# Shaping a nanobody against a DUF2442 domain-containing protein

An isoleucine flanked by two aspartates sits near the end of a helix in the target, a DUF2442 domain-containing protein, forming a greasy spot on a charged surface. Nothing here is measured in a lab: both structures and outcomes are computer predictions.

Target sequence: MLEAVPSQNVPYGADQTLFVVIDRRDKGKEIRVERYDLDTTISELVAGCFNDPIKVISFNTLEHWMKDISIDVAGEIRARCDIDGIRLPDYLSDFVESHS

Starting nanobody: QLQLVESGGGLVQAGGSMRLSCAASGTFSVLIWGWHRQAPGKQRELVARISGDRTYYDDSVKGRFTISRDNTKNTVYLQMNSLKVEDTAVYYCAAAVRDSSNPYRIKLYWGQGTQVTVSS

Structure prediction before any mutation:
């Protein structure tokens, strides 16, 4: 069974939408961190759960498209920090500036 | 300029319910709505926020308060159930929107506040 081994890095159980953070780790390696929920993804970004996030990609598995949503996510991170009355975490500065 | 108009506050007995409303003027699209409160002698604190259909609640109100929005009316609501004397405060709505002159910048707007008083 050649296709029984999961070669894909996108786990499934997601209804229609999957969120992938492209996170740069040690020695510049980019890894894909997958989530099934946008609020969880944004909360983890703000909480410092990633090393060096560079993109957030949304996959719609029902309609078979993908979209780079980094700009939308960056805007929401900034808005959330403002509403919460906190400073933008320093490690997110490059991500937010890159996705103005 | 975006203007926020709050309504719905007043006096209510402990255990009661109340619904606050906050309407935004203009054509701006609000990214995140928030409700804050400030009790006498205390600092203003976040009570709840909503972005799209995603919500956050302070632990002190979780399960009792519900934030919701109606995009067609550019309005945010706070349904407050099982009210306690400790919920007495001035409640402020807030809206975070993209600045029309600089879409990179987020601008935060505040309402004037509405008093909620919970009596025992």
């Amino acid at each position: 069974m050649l296709e029984a081994v999961p070669s894909q890095n996108v786990p499934y159980g997601a209804d229609q939408t999957l969120f992938v953070v492209i996170d740069r780790r040690d020695k510049g390696k980019e890894i894909r961190v997958e989530r099934y929920d946008l609020d969880t993804t944004i909360s983890e970004l703000v909480a410092g759960c990633f090393n060096d996030p560079i993109k957030v990609i949304s996959f719609n598995t029902l309609e078979h498209w993908m979209k780079d949503i980094s700009i939308d996510v960056a805007g929401e991170i900034r808005a959330r920090c403002d509403i919460d009355g906190i400073r933008l975490p320093d490690y997110l500065s490059d991500f937010v500036e890159s996705h103005s | 300029q975006l203007q926020l108009v709050e309504s719905g506050g007043g006096l209510v007995q402990a255990g009661g319910s109340m619904r606050l409303s906050c309407a935004a003027s203009g054509t701006f699209s609000v990214l995140i709505w928030g409700w804050h409160r400030q009790a006498p002698g205390k600092q203003r604190e976040l009570v709840a926020r909503i972005s799209g259909d995603r919500t956050y609640y302070d632990d002190s109100v979780k399960g009792r308060f519900t934030i919701s929005r109606d995009n067609t009316k550019n309005t945010v609501y706070l349904q407050m159930n099982s009210l306690k004397v400790e919920d007495t405060a001035v409640y402020y709505c807030a809206a975070a929107v993209r600045d029309s002159s600089n879409p990179y910048r987020i601008k935060l707007y505040w309402g004037q506040g509405t008093q909620v008083t919970v009596s025992s």

Numbering is sequential along each chain and follows no antibody scheme, and that isoleucine is the target's Ile83. Each step alters the binding loops (CDR1 to CDR3) of the parent, the best design so far. Replaced residues are always the binder's, and their contact partners are the target's.

## Arg105→Asn and Ile106→His

In CDR3, Arg105 has no lasting contact, while Ile106 rests on target Arg78 and Ala79. What happens when they become asparagine and histidine?

The variant scores far above the start and becomes the parent. Asn105 hydrogen-bonds to Arg78, while His106 keeps the old packing and adds a hydrogen bond to Asp82. Polar groups probably suit this charged patch, though neither replacement can be credited alone.

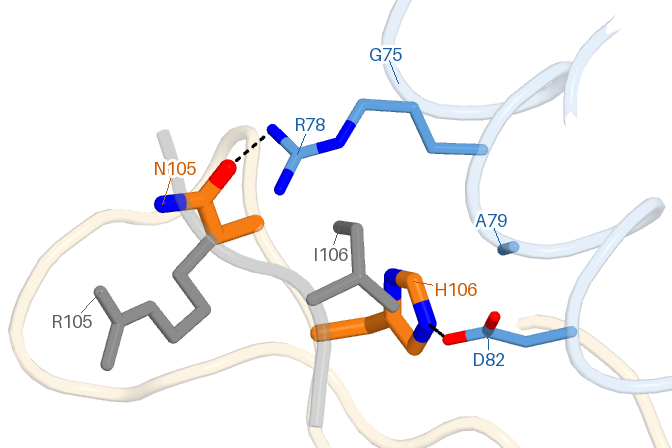
Arg105→Asn and Ile106→His, old side chains gray and new ones orange, with target Arg78, Ala79 and Asp82 in blue. These views use one predicted model apiece and draw its polar contacts as dashes; only those that persist from model to model count as bonds in the text.

## His106→Tyr and Leu108→Val

His106 holds target Arg78, Ala79 and Asp82, and nearby Leu108 covers Asp82 and Ile83. How do tyrosine and valine compare?

They rank far lower. Tyr106 lies against Glu76 and Ala79, and Val108 reaches only Ile83. Both let go of Asp82, a likely cost.

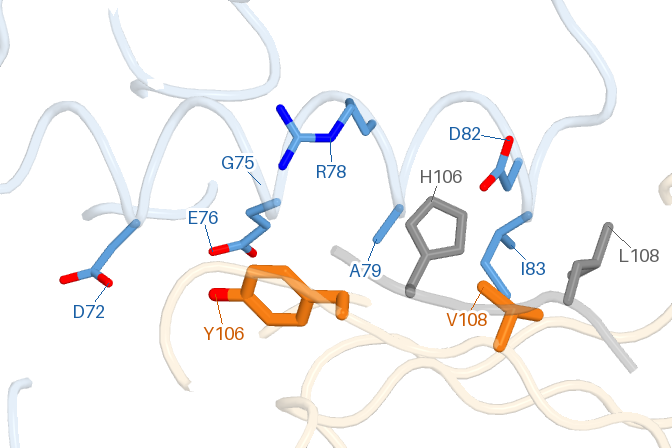
His106→Tyr and Leu108→Val beside target Glu76, Ala79, Asp82 and Ile83.

## Arg49→Leu and Ser51→Gly

In CDR2, Arg49 lies along target Arg80 and Ile83 and forms a salt bridge with Asp84, while Ser51 hydrogen-bonds to Glu76. What do leucine and glycine do here?

The calculation strongly disfavors them and finds no reliable placement for the binder. Neither can supply those polar side-chain bonds, which may be why.

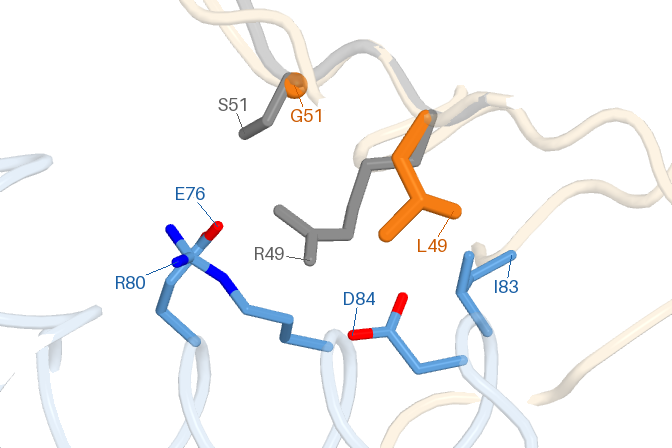
Arg49→Leu and Ser51→Gly, overlaid on the parent's pose, with target Glu76, Arg80 and Asp84.

## Ile32→Leu and Ala96→Val

Ile32 in CDR1 nestles against target Ala79, Arg80 and Ile83, and Ala96 in CDR3 also meets Ile83. How do leucine and valine fare?

They score far below the parent, leaving the binding geometry uncertain. Both are still hydrophobic, so the fit around Ile83 may depend on precise shape.

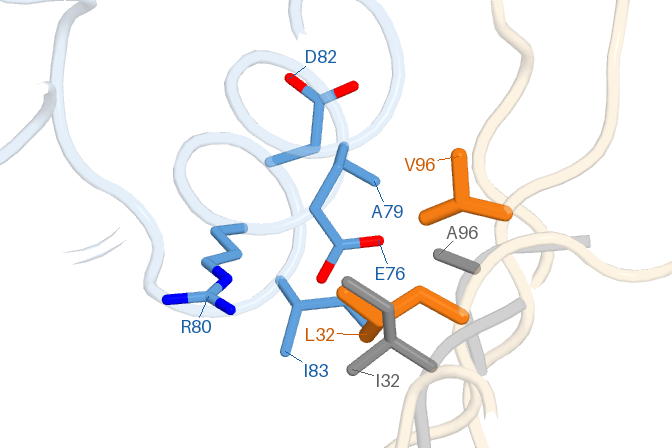
Ile32→Leu and Ala96→Val near target Ala79, Arg80 and Ile83.

## Asp53→Glu and His106→Tyr

Asp53 in CDR2 has no regular partner, whereas His106 bonds to target Asp82. What follows from glutamate and tyrosine?

The pair underperforms badly in silico. Glu53 gains a backbone hydrogen bond to Asp39, and binder Arg54 and Leu31 pick up Thr40 and Glu76 respectively. Tyr106, however, keeps only Ala79, and losing Arg78 and Asp82 seems to outweigh the gains.

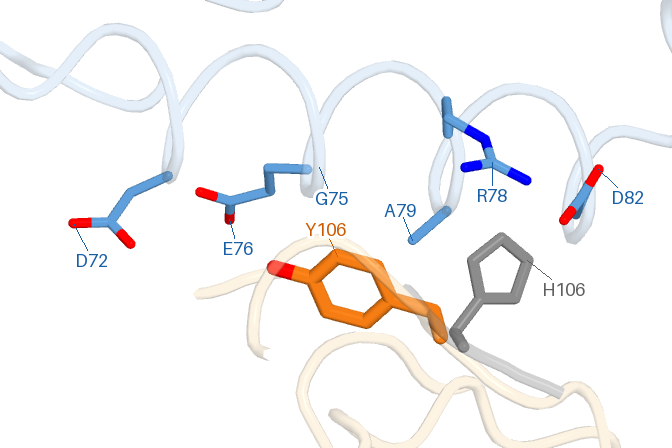
His106→Tyr with target Arg78, Ala79 and Asp82.

## Ser51→Asp and Tyr104→Ser

Ser51 bonds to target Glu76, and Tyr104 in CDR3 leans on Ile71 and Asp72. What if they become aspartate and serine?

The variant ranks about level with the parent, which stays. Asp51 forms a salt bridge with Arg80 but sits near the like-charged Glu76. Ser104 trades ring packing for a backbone hydrogen bond to Arg78. Gains and losses may cancel.

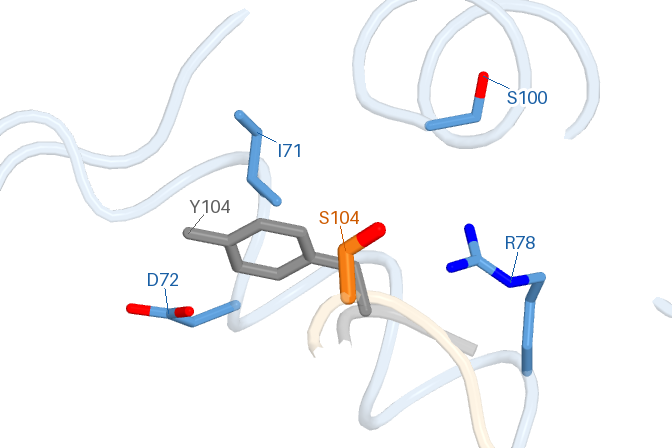
Tyr104→Ser with target Ile71, Asp72 and Arg78.

## Ser100→Asp and His106→Tyr

The binder's Ser100, in CDR3, makes no sustained contact, while His106 spans target Arg78, Ala79 and Asp82. Where do aspartate and tyrosine leave the design?

It ranks lower. Asp100 finds no partner. Tyr106 keeps histidine's contacts this time and bonds to the Arg78 backbone, perhaps explaining the milder drop than with earlier tyrosines. Binder Pro103 gains packing, but the Asn105 bond to Arg78 and the Leu108 contact with Asp82 disappear, suggesting a disturbed loop.

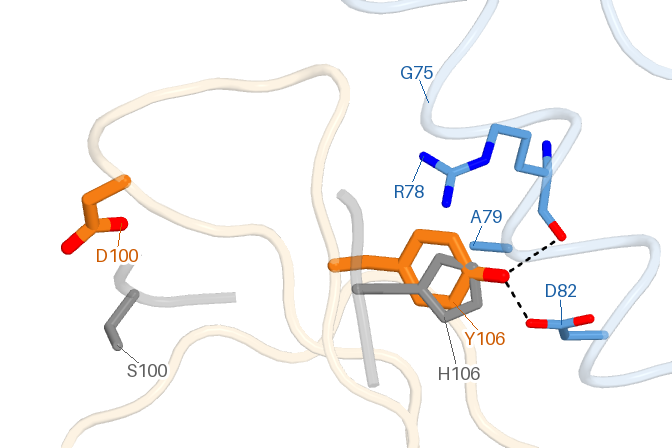
Ser100→Asp and His106→Tyr with target Arg78, Ala79 and Asp82.

## Ala96→Trp and Leu108→Asn

Ala96 and Leu108 both touch target Ile83, and Leu108 also meets Asp82. What is the effect of tryptophan and asparagine?

They are predicted to diminish binding sharply, and no dependable complex emerges. Tryptophan may crowd Ile83, while asparagine would remove hydrophobic cover.

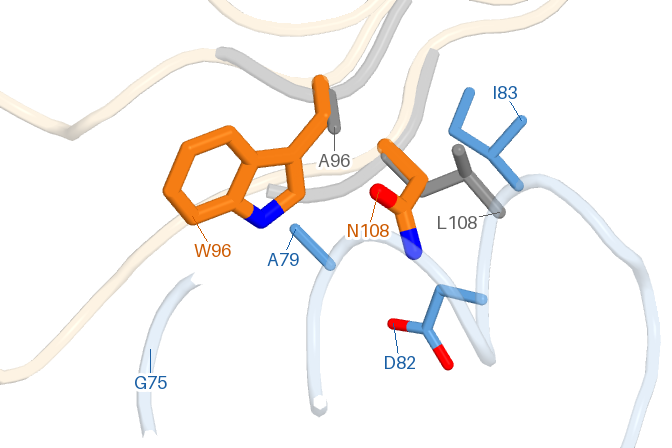
Ala96→Trp and Leu108→Asn, superimposed on the parent's pose, with target Asp82 and Ile83.

## Arg49→Val and Ser51→Val

Arg49 pairs with target Asp84, and Ser51 with Glu76. How does valine do at both positions?

It scores far below the parent, with no clear docking arrangement. Short, nonpolar side chains probably leave these acids without partners.

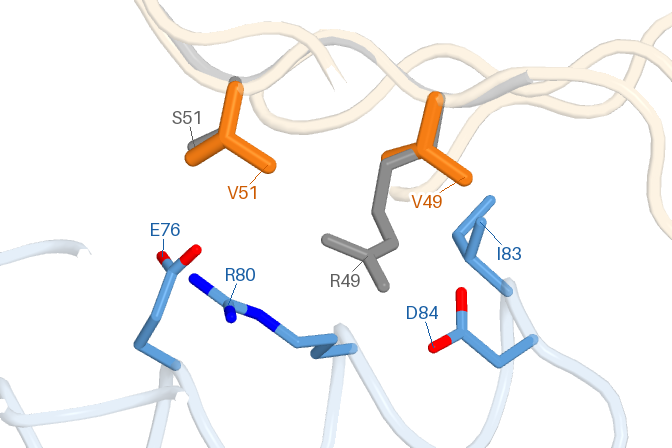
Arg49→Val and Ser51→Val, set on the parent's pose, with target Glu76, Arg80 and Asp84.

## Arg49→Tyr and Tyr104→Thr

Arg49 bridges to target Asp84, and Tyr104 contacts Ile71 and Asp72. What comes of tyrosine and threonine in their places?

The variant is heavily disfavored by the calculation, and its orientation is unresolved. Since serine at 104 is tolerated in an earlier pairing, the lost charge at 49 is the likelier cause.

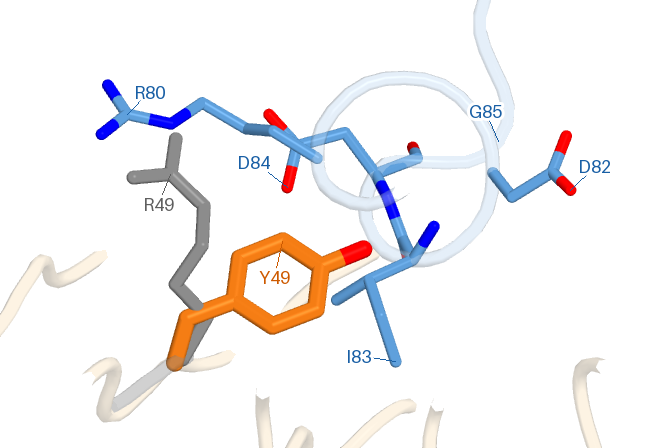
Arg49→Tyr, overlaid on the parent's pose, with target Arg80, Ile83 and Asp84.

## Ala94→Met and Tyr104→Trp

Ala94, at the base of CDR3, only grazes target Ile83, while Tyr104 rests on Ile71 and Asp72. How do the larger methionine and tryptophan perform?

They rank far lower, and the binder cannot be placed with confidence. Crowding is plausible, but there are no contacts to confirm it.

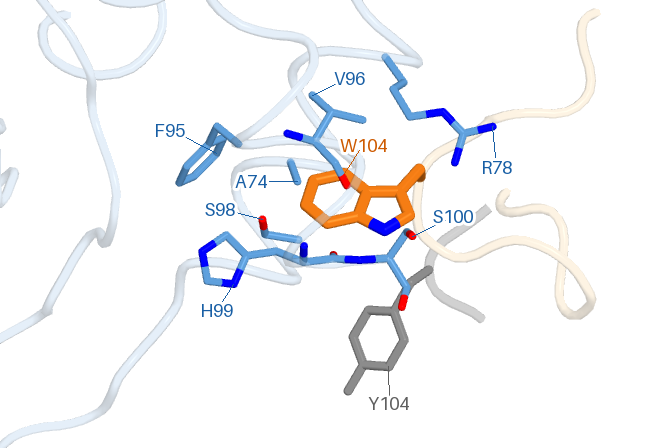
Tyr104→Trp, superimposed on the parent's pose, with target Ala74, Arg78 and Phe95.

## Arg54→Glu and His106→Pro

Arg54 in CDR2 forms a salt bridge with target Asp39, near the like-charged Arg80, and His106 bonds to Asp82. What do glutamate and proline bring?

The design underperforms severely in silico and has no trustworthy pose. Glutamate could repel Asp39, while proline cannot make histidine's bond and may bend the loop.

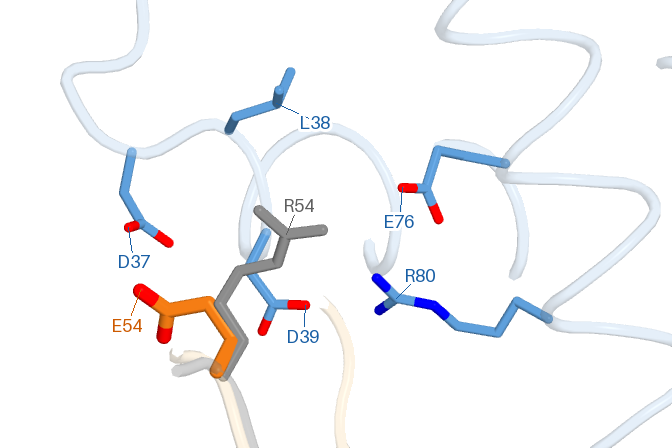
Arg54→Glu with target Asp39, Glu76 and Arg80.

## Ser51→Glu and Tyr56→Lys

Ser51 bonds to target Glu76, while Tyr56, also in CDR2, has no consistent contact. What happens with glutamate and lysine?

They are predicted to boost binding, and this variant becomes the parent. Glu51 forms a salt bridge with Arg80 despite nearby Glu76, and Lys56 forms another with Asp84, although binder Arg49 stops packing against Arg80. Better charge matching is the likely reason, but each replacement's share is unknown.

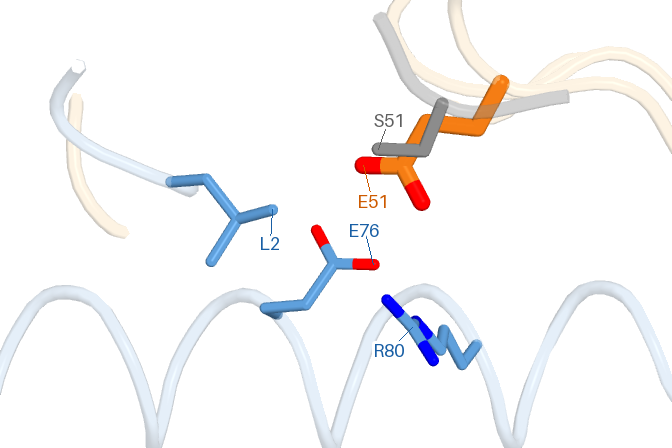
Ser51→Glu with target Glu76 and Arg80.

## Arg54→Tyr and Asn105→Pro

Arg54 pairs with target Asp39, and Asn105 bonds to Arg78. How do tyrosine and proline measure up?

They score below the new parent. Tyr54 touches Asp39 without a salt bridge, Pro105 has no partner, and binder Tyr104 loses both its Asp72 contact and the backbone bond it makes to Arg78 in this parent. The missing polar links probably explain the drop.

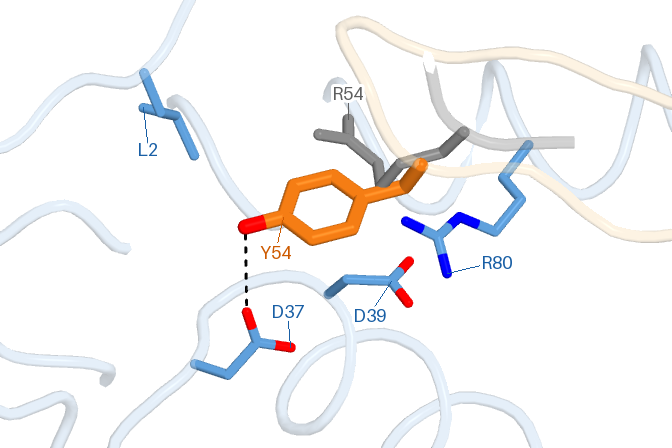
Arg54→Tyr with target Asp37, Asp39 and Arg80.

## Tyr104→Val and Leu108→Val

Tyr104 covers target Ile71 and Asp72, and Leu108 covers Asp82 and Ile83. What does valine do at both?

The variant ranks lower. Val104 retains Ile71 and the backbone bond to Arg78 but loses Asp72, while Val108 hardly reaches its partners. Valine seems too short, particularly at 108.

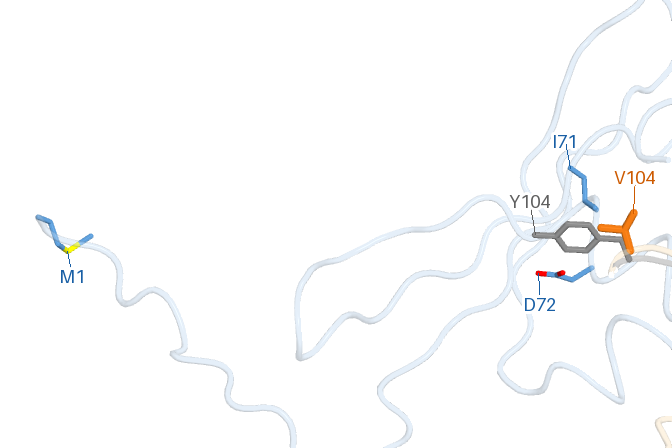
Tyr104→Val with target Ile71 and Asp72.

## Arg49→Lys and Arg98→Leu

Arg49 touches target Ile83 and bridges to Asp84, while Arg98 in CDR3 has no stable contact. How do lysine and leucine compare?

Predicted binding is essentially unchanged, and the parent is kept. Lys49 preserves the Ile83 contact and the salt bridge, suggesting that either positive side chain serves, and Leu98 stays unengaged. Binder Lys56 loses its bridge to Asp84, so that link may be dispensable.

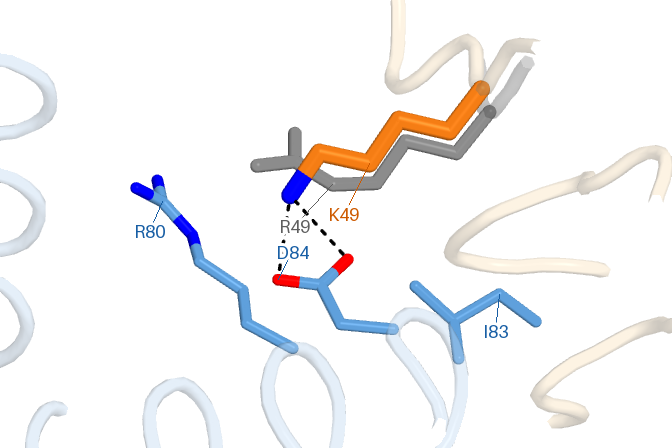
Arg49→Lys with target Arg80, Ile83 and Asp84.

## Glu51→Ser and His106→Phe

Glu51 pairs with target Arg80, and His106 bonds to Asp82. What results from restoring serine and introducing phenylalanine?

The design scores far below the parent, without a convincing binding mode. Serine is compatible with earlier parents, so suspicion falls mainly on phenylalanine, whose ring cannot hydrogen-bond to Asp82.

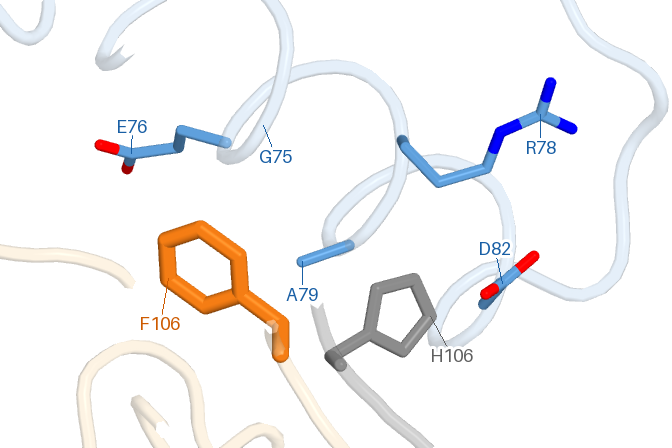
His106→Phe with target Arg78, Ala79 and Asp82.

## Leu31→Met and Asn105→Asp

Leu31 in CDR1 has no persistent contact in the parent, and Asn105 bonds to target Arg78. How do methionine and aspartate fare?

They rank about the same and are not carried forward. Met31 merely brushes Glu76 and Ala79, and Asp105 forms a salt bridge with Arg78. The cost of stripping water from a charge may offset the added attraction.

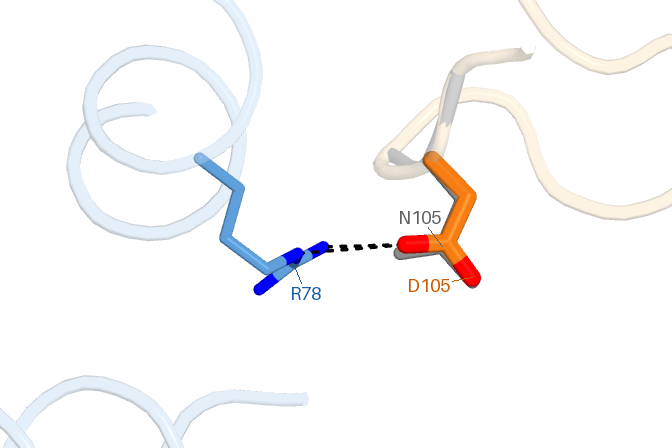
Asn105→Asp with target Arg78.

## The resulting design and what the target asks for

The best design carries Arg105→Asn, Ile106→His, Ser51→Glu and Tyr56→Lys. It ranks far higher than the start, and its interface is predicted with moderate confidence.

Final sequence: QLQLVESGGGLVQAGGSMRLSCAASGTFSVLIWGWHRQAPGKQRELVARIEGDRTKYDDSVKGRFTISRDNTKNTVYLQMNSLKVEDTAVYYCAAAVRDSSNPYNHKLYWGQGTQVTVSS

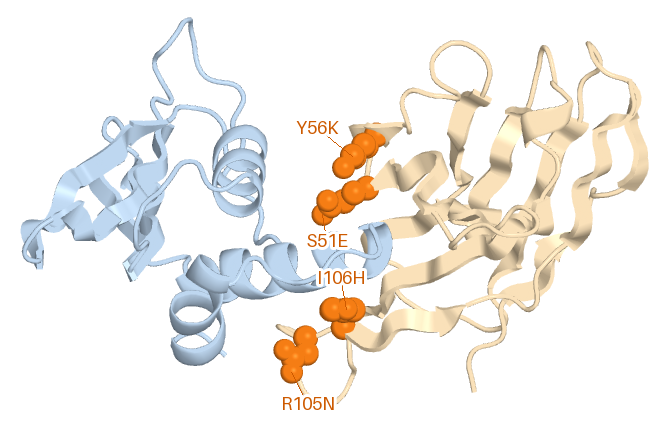
The whole final complex, target pale blue and binder pale orange, with side chains that differ from the start as orange spheres.

The predictions favor a snug hydrophobic fit around target Ile83, supplied by binder Ile32, a small Ala96 and a full-length Leu108. In the framework, His36 bonds to the Ile83 backbone and Leu46 rests on Asp84, though neither is varied.

Around this core, they favor complementary polar groups: arginine or lysine at 49 for target Asp84, arginine at 54 for Asp39, histidine at 106 for Asp82, and asparagine or aspartate at 105 for Arg78. Binder Glu51 and Lys56 are favored together, facing Arg80 and Asp84.

Because replacements come in pairs, these single-position preferences are inferences. The predictions argue against extra bulk near target Ile83, shorter side chains at 108, uncharged residues at 49, and tyrosine, phenylalanine or proline at 106.